# Mutating a nanobody against a Hymenobacteraceae DUF4242 protein

The starting design is a 122-residue nanobody that sits mainly against the strands and loops of its target, a DUF4242 domain-containing protein from Hymenobacteraceae. All structures here are modeled, and the binding outcomes are predicted from them rather than measured.

Target sequence, possibly a single domain: MKDMQVKEFVELPLVEQIKQVQDNGRYLHSRLKGWCHISLYAMGSFYAEVWLLEHCGSIALVRTFTSQKQLDPYLQTSCLENLLQQLKP

Starting nanobody: QVQLVESGGGLVQPGGSLRLSCAASGFTFSEAALTWVRQAPGKGPEWIADIFYDGTTIRDDSTKGRFTISRDNAKNTLYLQMTSLKPEDTALYYCTALGYSDDDPDEPGAYRGPGTQVTVSS

Predicted starting complex, target first:
Amino acid sequence: MKDMQVKEFVELPLVEQIKQVQDNGRYLHSRLKGWCHISLYAMGSFYAEVWLLEHCGSIALVRTFTSQKQLDPYLQTSCLENLLQQLKP
Amino acid sequence: QVQLVESGGGLVQPGGSLRLSCAASGFTFSEAALTWVRQAPGKGPEWIADIFYDGTTIRDDSTKGRFTISRDNAKNTLYLQMTSLKPEDTALYYCTALGYSDDDPDEPGAYRGPGTQVTVSS
Repeated sequence: MKDMQVKEFVELPLVEQIKQVQDNGRYLHSRLKGWCHISLYAMGSFYAEVWLLEHCGSIALVRTFTSQKQLDPYLQTSCLENLLQQLKP
Repeated sequence: QVQLVESGGGLVQPGGSLRLSCAASGFTFSEAALTWVRQAPGKGPEWIADIFYDGTTIRDDSTKGRFTISRDNAKNTLYLQMTSLKPEDTALYYCTALGYSDDDPDEPGAYRGPGTQVTVSS
């Protein structure tokens, strides 16, 4: 379902969360933190980050949030204008 | 406060065994992705094994199956069982965690302990 709410999404098992991101997520940007590659997706009513361990390529967790203030780590890149264009108020 | 404290290292002869422990607190251990890493002097970190929230493990082939990662969620403790130890296994061994701290449930953190020294020598 394309319009899944965040409260329904967070109750899914990790494997189903990944499938929802693959099927319905719109990729926005990536960042690095420690040993993780983090990919950000728009999910309609919320954002999802997929946290991947770089050394093995496995997904360790999926984080969700709804506040645009949580996008700050992505605003430090040369892609700032592209990211804001994709997010549209 | 997130804490990871390793123990069980020491001096051991070639062919010996050790069990390392990583005692954890301050984050949701049962949902965390956990890792053992080693680092010898003058070398970069070498990933050993991962264990995920569901008990799935991934091991690096460099240890040739001699090392086994496990977790005990009731004790908030991560383990590394090492067997058939060789001098090239000499390193500082530390654990890492990726998960949600008790102080910040909204953003995951990446944490590591100070490590425990393993020395394999005659």

Numbering is sequential along each chain, not by an antibody scheme. In the binder's CDR3, Leu98 and Pro108 lie against the target's strand residues Trp51 and Leu61, while Thr96 and Ala110 meet its loop residue Trp35. Binder Glu107 forms a salt bridge with target Lys33, and the backbone of binder Asp106 hydrogen-bonds to target Arg63. The binder's framework Trp47 and CDR2 Asp50 both hydrogen-bond to target His55, with binder Phe52, Tyr53 and Ile58 adding further packing.

Each trial makes a mutation in the binder and is compared with the baseline, the best design so far. Only improvements are carried forward.

Trial 1. Phe52Thr, in CDR2, sends computed binding down. The phenyl ring rests on target Leu53, Ser58 and Ala60, whereas threonine only grazes target Ile59. Binder Asp50 also shifts its packing from target His55 to Leu53. A small, polar side chain probably covers too little of this largely nonpolar patch.

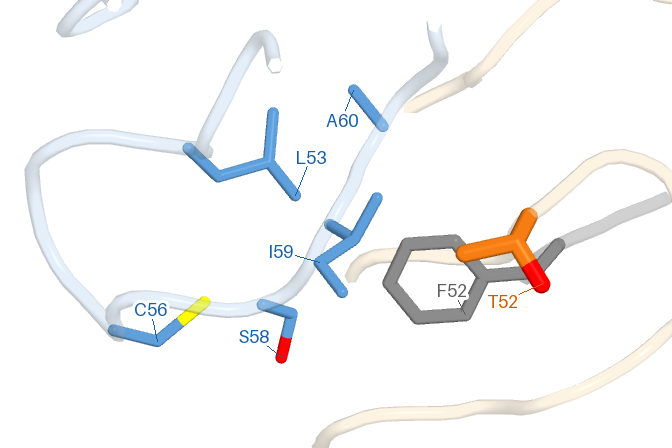
Phe52Thr, with the old side chain gray, the new one orange, and target Leu53, Cys56, Ser58, Ile59 and Ala60 blue. The close-ups each come from a single predicted structure, whose polar contacts are dashed; the text goes by what most predictions agree on, which may be fewer bonds.

Trial 2. Tyr100Gln, in CDR3, is inferior by the score. Tyrosine makes only glancing contact with target Leu61, Val62 and Arg63, and the glutamine variant cannot be placed with confidence. The ring may shield this strand or support the binder's loop, but either explanation is tentative.

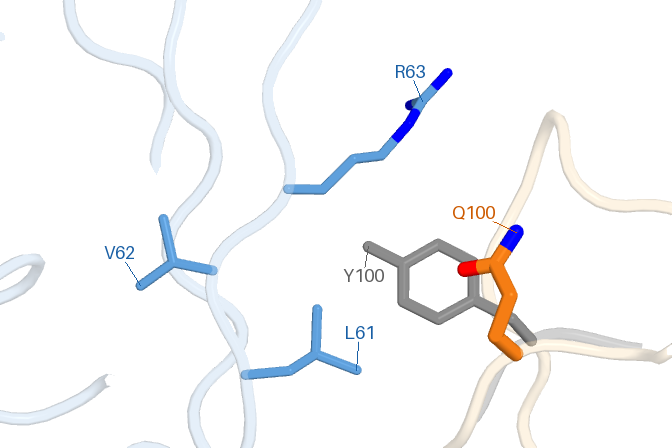
Tyr100Gln beside target Leu61, Val62 and Arg63.

Trial 3. Phe52Leu leaves computed binding about level. Leucine gives up the ring's packing and merely brushes target Ile59 and Ala60, while binder Asp50 gains contact with target Leu53. Set beside threonine, this suggests that a sizable hydrophobic group matters more here than aromaticity.

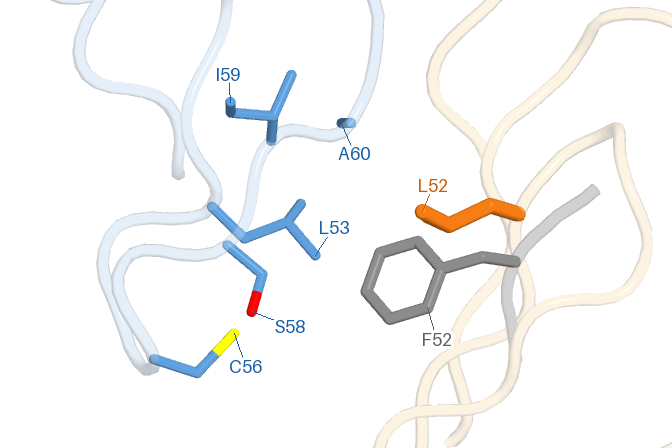
Phe52Leu with target Leu53, Ser58, Ile59 and Ala60.

Trial 4. With Ala110Pro, in CDR3, computed binding goes up sharply, and this design becomes the baseline. Alanine meets only target Trp35; proline also fits against target Lys33 and Cys36. Elsewhere, binder Tyr100 gains a hydrogen bond to the backbone of target Val62, and binder Asp106 gains a salt bridge to target Arg63 and a hydrogen bond to target Gln70. Binder Glu107 stops packing against Arg63. Proline adds nonpolar surface and restricts the backbone, so it plausibly both fills a gap and steadies CDR3.

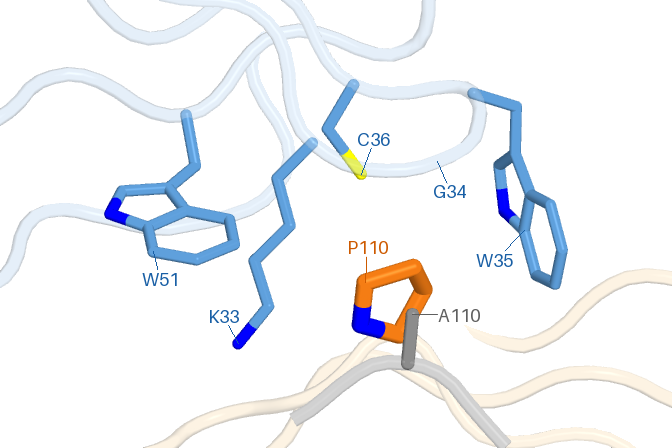
Ala110Pro among target Lys33, Gly34, Trp35, Cys36 and Trp51.

Trial 5. Tyr111Ile is far inferior to the new baseline by the score. Either side chain only skims target Trp35, so direct contact does not explain the drop. Binder Glu107 gains contacts with target Trp51 and Arg63, but the newly acquired bonds of binder Tyr100 and Asp106 disappear. Tyrosine may therefore act by supporting the shape of CDR3.

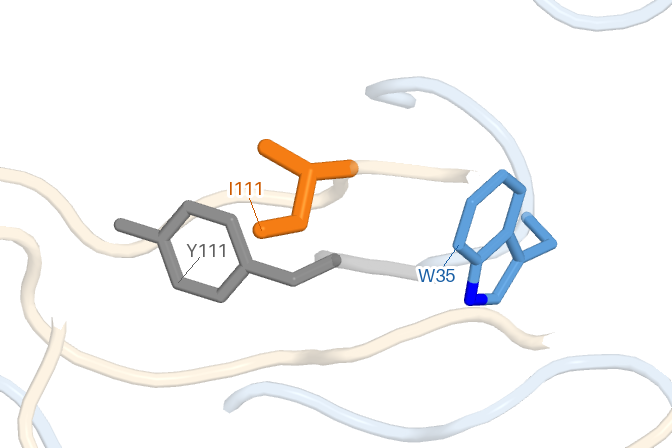
Tyr111Ile next to target Trp35.

Trial 6. Computed binding goes down with Gly99Ile. Isoleucine, like glycine, makes only marginal contact with target Leu61. Among other shifts, binder Ala33 leaves target Ala60, and binder Tyr100 and Asp106 lose their links to target Val62 and the Arg63 charge. The branched side chain seems to disturb the loop without adding useful packing.

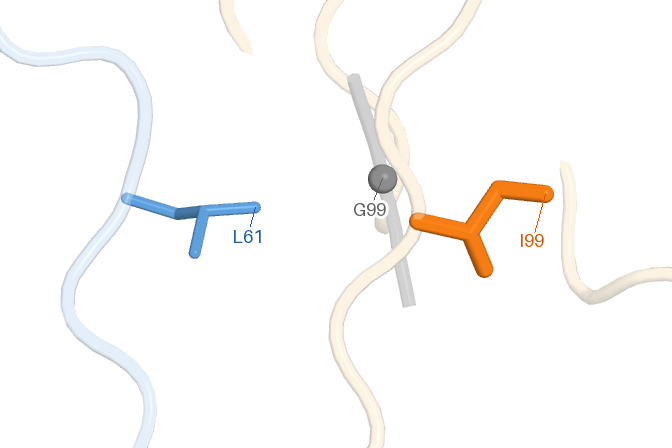
Gly99Ile near target Leu61.

Trial 7. Asp50Thr drives computed binding steeply down. Aspartate lies against target His55 and hydrogen-bonds to it; threonine does neither, just brushing target Leu53 and Cys56. Binder Trp47 and Tyr53 also lose their packing on target Trp35 and Leu14, respectively. A carboxylate is a good acceptor for a histidine NH, and this pairing likely anchors CDR2.

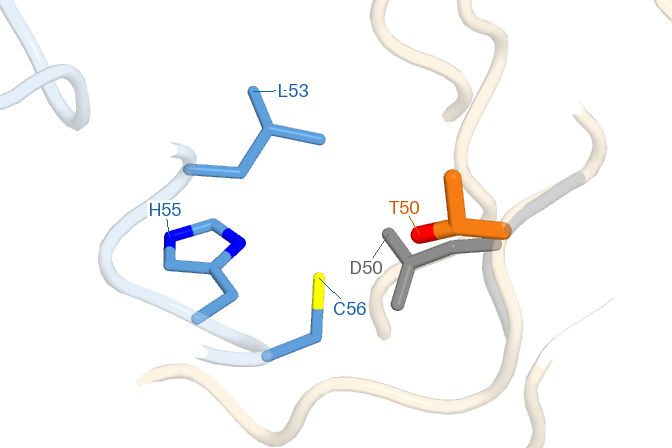
Asp50Thr with target Leu53, His55 and Cys56.

Trial 8. Pro108Phe is roughly equal to the baseline by the score. Phenylalanine covers the same target residues as proline: Trp51, Leu61 and Arg63. Changes elsewhere appear to cancel, as when binder Tyr100 trades its hydrogen bond to target Val62 for packing on Arg63. Proline stays.

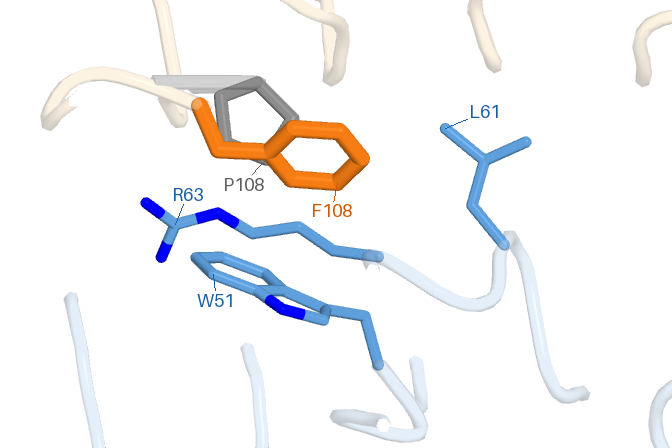
Pro108Phe against target Trp51, Leu61 and Arg63.

Trial 9. Under Phe52Ile, computed binding holds about steady. Isoleucine keeps contact with target Ser58 but releases target Leu53, which binder Asp50 takes up. Isoleucine branches as threonine does, so threonine's earlier cost probably reflects its smaller size or its polarity.

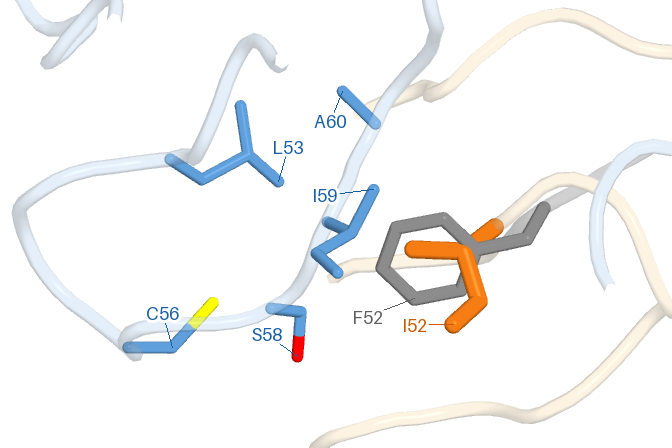
Phe52Ile beside target Leu53, Cys56, Ser58 and Ala60.

Trial 10. Thr96Leu proves greatly inferior by the score. Both residues lean on target Trp35, but with leucine, binder Pro110 loses target Cys36 and binder Asp106 loses its salt bridge. The larger side chain may crowd the area around Trp35 that it shares with Pro110.

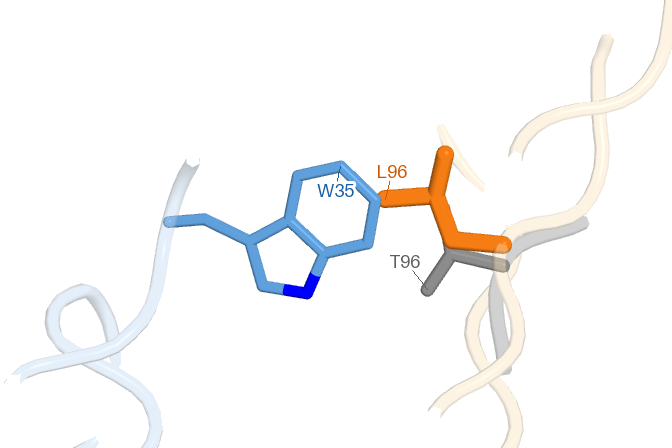
Thr96Leu alongside target Trp35.

Trial 11. Leu98Phe takes computed binding far down. In the baseline, leucine nestles among target Cys36, Trp51, Leu53 and Ala60. The phenylalanine variant yields no reliable placement, so its contacts are unknown. A rigid, larger ring may simply not fit this hydrophobic site.

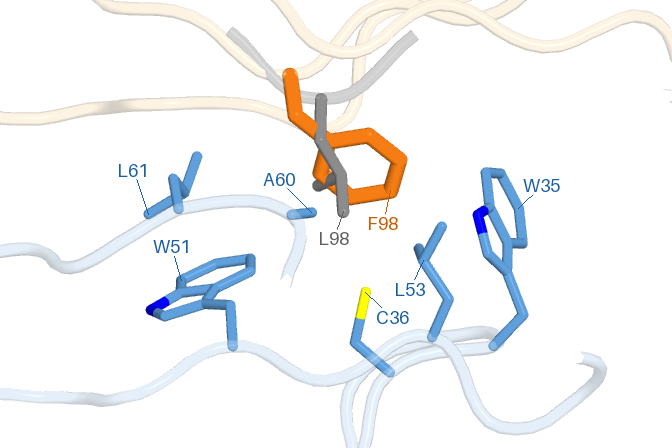
Leu98Phe amid target Cys36, Trp51, Leu53, Ala60 and Leu61.

Trial 12. By the score, Pro108Trp is far inferior. Tryptophan retains the packing on target Trp51, Leu61 and Arg63, and its backbone hydrogen-bonds to target Lys33. However, binder Ala33, Asp50 and Phe52 lose packing on target Ala60, His55 and Ser58, respectively. Since phenylalanine is tolerated, the bigger indole may exceed the available room and displace the other loops.

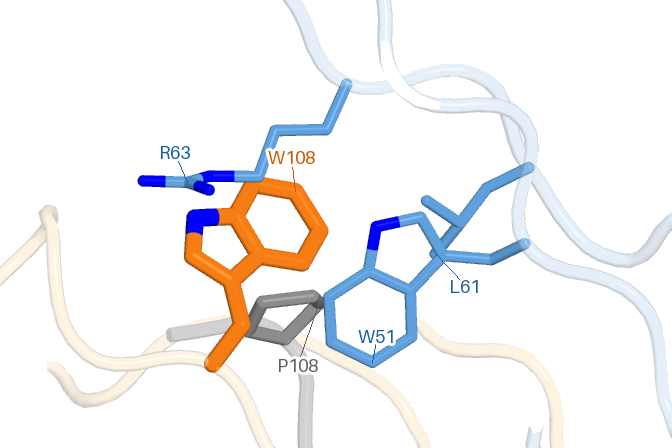
Pro108Trp with target Trp51, Leu61 and Arg63.

Trial 13. With Gly109Glu, computed binding goes down heavily. A salt bridge to target Lys33 replaces glycine's backbone hydrogen bond to that residue, while binder Tyr100 and Asp106 lose polar links to target Val62, Arg63 and Gln70. The charges are complementary, but pairing them apparently costs a loop geometry that glycine permits.

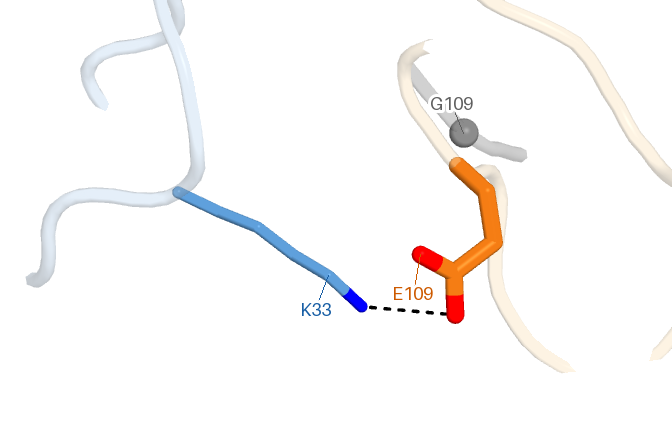
Gly109Glu next to target Lys33.

Trial 14. Asp106Gln comes out inferior by the score. Glutamine keeps the backbone hydrogen bond to target Arg63 and a hydrogen bond to target Gln70, but forfeits the salt bridge and the packing on Gln70. A longer, neutral side chain may be costly to hold here without charge attraction in return.

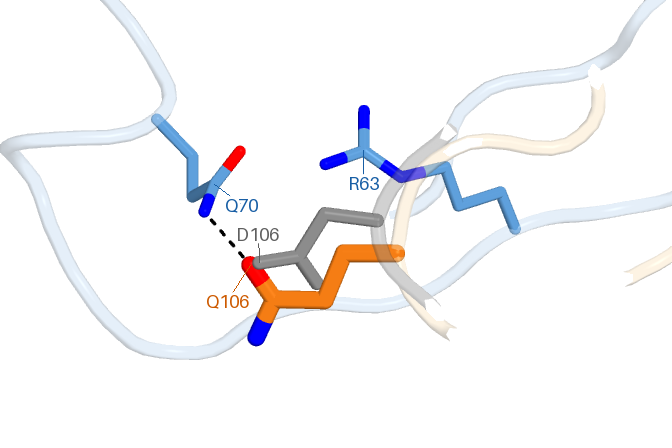
Asp106Gln near target Arg63 and Gln70.

Trial 15. Tyr53Arg, in CDR2, brings computed binding down. Both side chains rest against Leu14 in a target helix, and no other contact changes, so the contacts leave the result unexplained. Placing a charge beside that nonpolar residue is one possible cost.

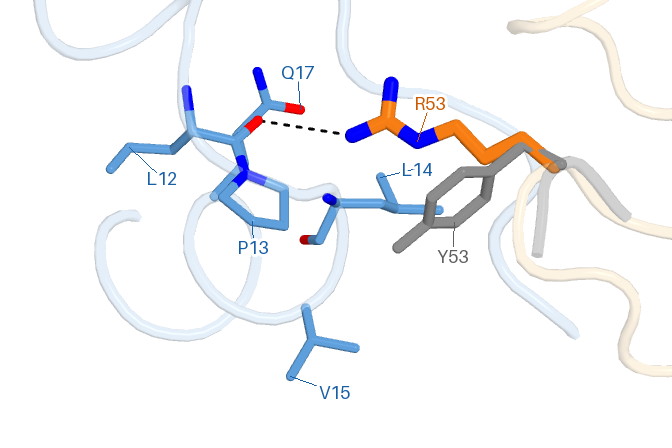
Tyr53Arg with target Leu12, Pro13, Leu14, Val15 and Gln17.

Trial 16. Computed binding goes far down with Pro108Asp. Aspartate forms a salt bridge with target Arg63 and a backbone hydrogen bond to target Lys33, but abandons proline's packing on target Trp51, Leu61 and Arg63. Binder Asp106 also loses its own bridge to Arg63. The new polar contacts seem a poor exchange for covering this hydrophobic surface.

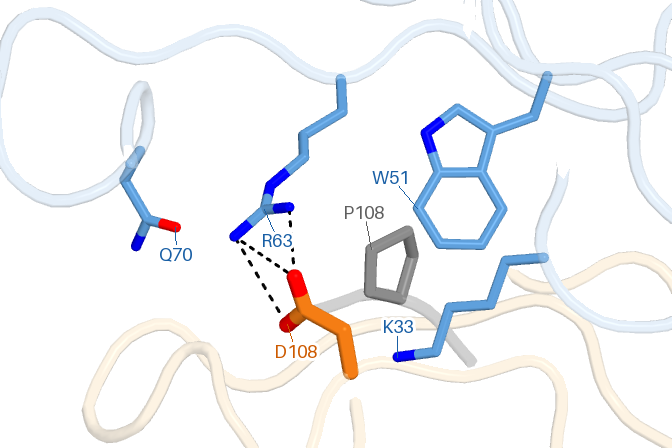
Pro108Asp, with the old binder laid onto the new pose, beside target Lys33, Trp51, Arg63 and Gln70.

Trial 17. Tyr53Ser makes little difference to computed binding. Serine has no persistent contact with the target, so tyrosine's packing on target Leu14 appears dispensable. Arginine's penalty thus more likely comes from what it introduces than from removal of the ring.

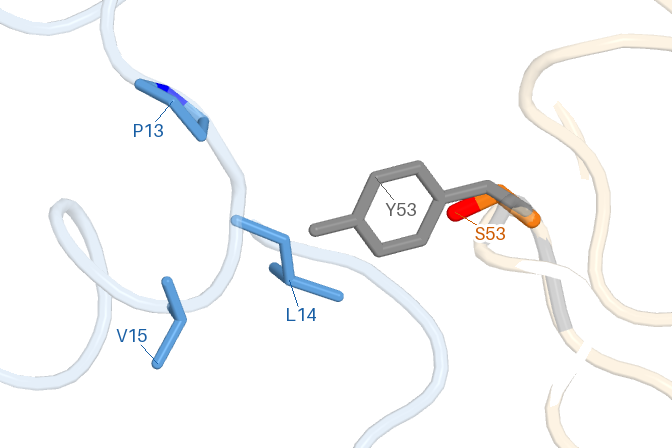
Tyr53Ser near target Pro13, Leu14 and Val15.

Trial 18. Asp50His is inferior by the score, and by a wide margin. Histidine settles against target Leu53 instead of bonding to target His55, and binder Ile58 loses target Cys56. As with threonine, the His55 interaction disappears, which strengthens the inference that aspartate supplies a specific anchor.

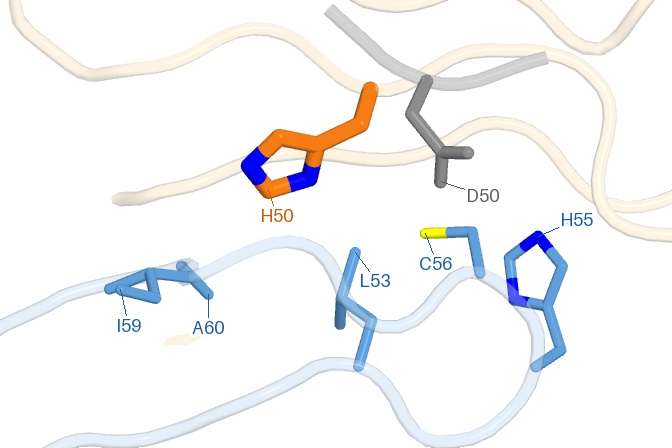
Asp50His among target Leu53, His55, Cys56, Ile59 and Ala60.

Trial 19. With Asp106Gly, computed binding goes up, and the mutation joins the baseline. Glycine preserves the backbone hydrogen bond to target Arg63 while losing the salt bridge and the contacts with target Gln70. Binder Glu107 gains a salt bridge to target Arg31 and packing on target Lys33, although it also nears the like charge of target Glu49. Given that glutamine was inferior, removing the charge is unlikely to be the benefit; glycine's backbone freedom may instead let the loop settle more comfortably.

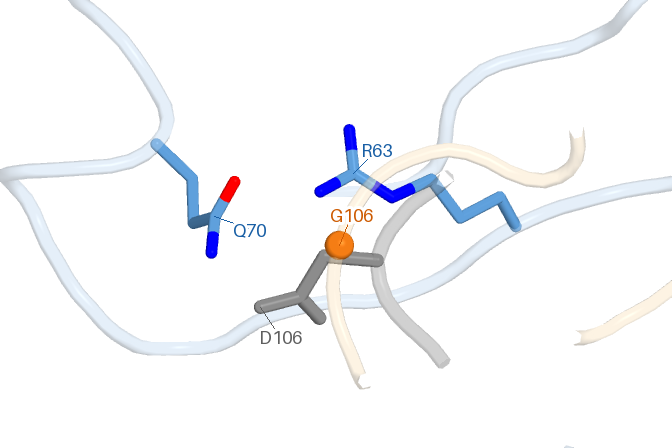
Asp106Gly beside target Arg63 and Gln70.

The best design overall carries Ala110Pro and Asp106Gly. It is far superior to the start by the score, and its interface is predicted with confidence.

Final nanobody: QVQLVESGGGLVQPGGSLRLSCAASGFTFSEAALTWVRQAPGKGPEWIADIFYDGTTIRDDSTKGRFTISRDNAKNTLYLQMTSLKPEDTALYYCTALGYSDDDPGEPGPYRGPGTQVTVSS

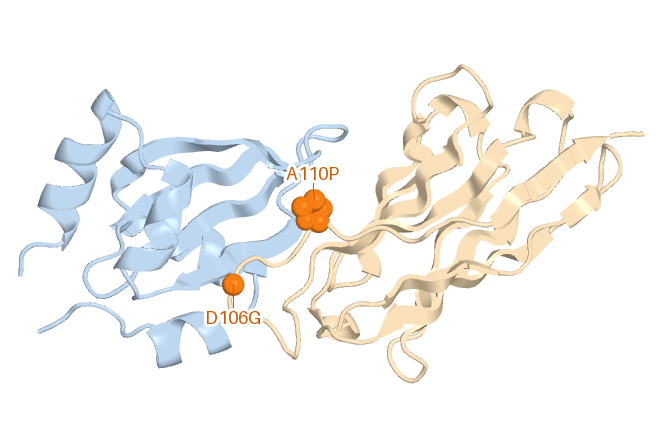
The whole final complex, with the target pale blue, the binder pale orange and the side chains that differ from the start as orange spheres.

Against this target, the predictions favor closely fitted nonpolar side chains in CDR3. Binder Leu98 covers the patch around target Trp51, joined by proline, or about equally phenylalanine, at binder position 108. Binder Pro110 and the compact Thr96 meet target Trp35. Glycine is favored at binder positions 99, 106 and 109, the latter two bonding through their backbones to target Arg63 and Lys33. Binder Tyr100 and Tyr111 are worth keeping.

In CDR2, the predictions favor Asp50 facing target His55 and a hydrophobic phenylalanine, leucine or isoleucine at binder position 52, while position 53 accepts tyrosine or serine. They disfavor added bulk at binder positions 96, 98 and 99, tryptophan or aspartate at 108, glutamine at 106, glutamate at 109 and arginine at 53. Even beside the target's positive charges, a new salt bridge is not predicted to repay lost packing or a disturbed loop.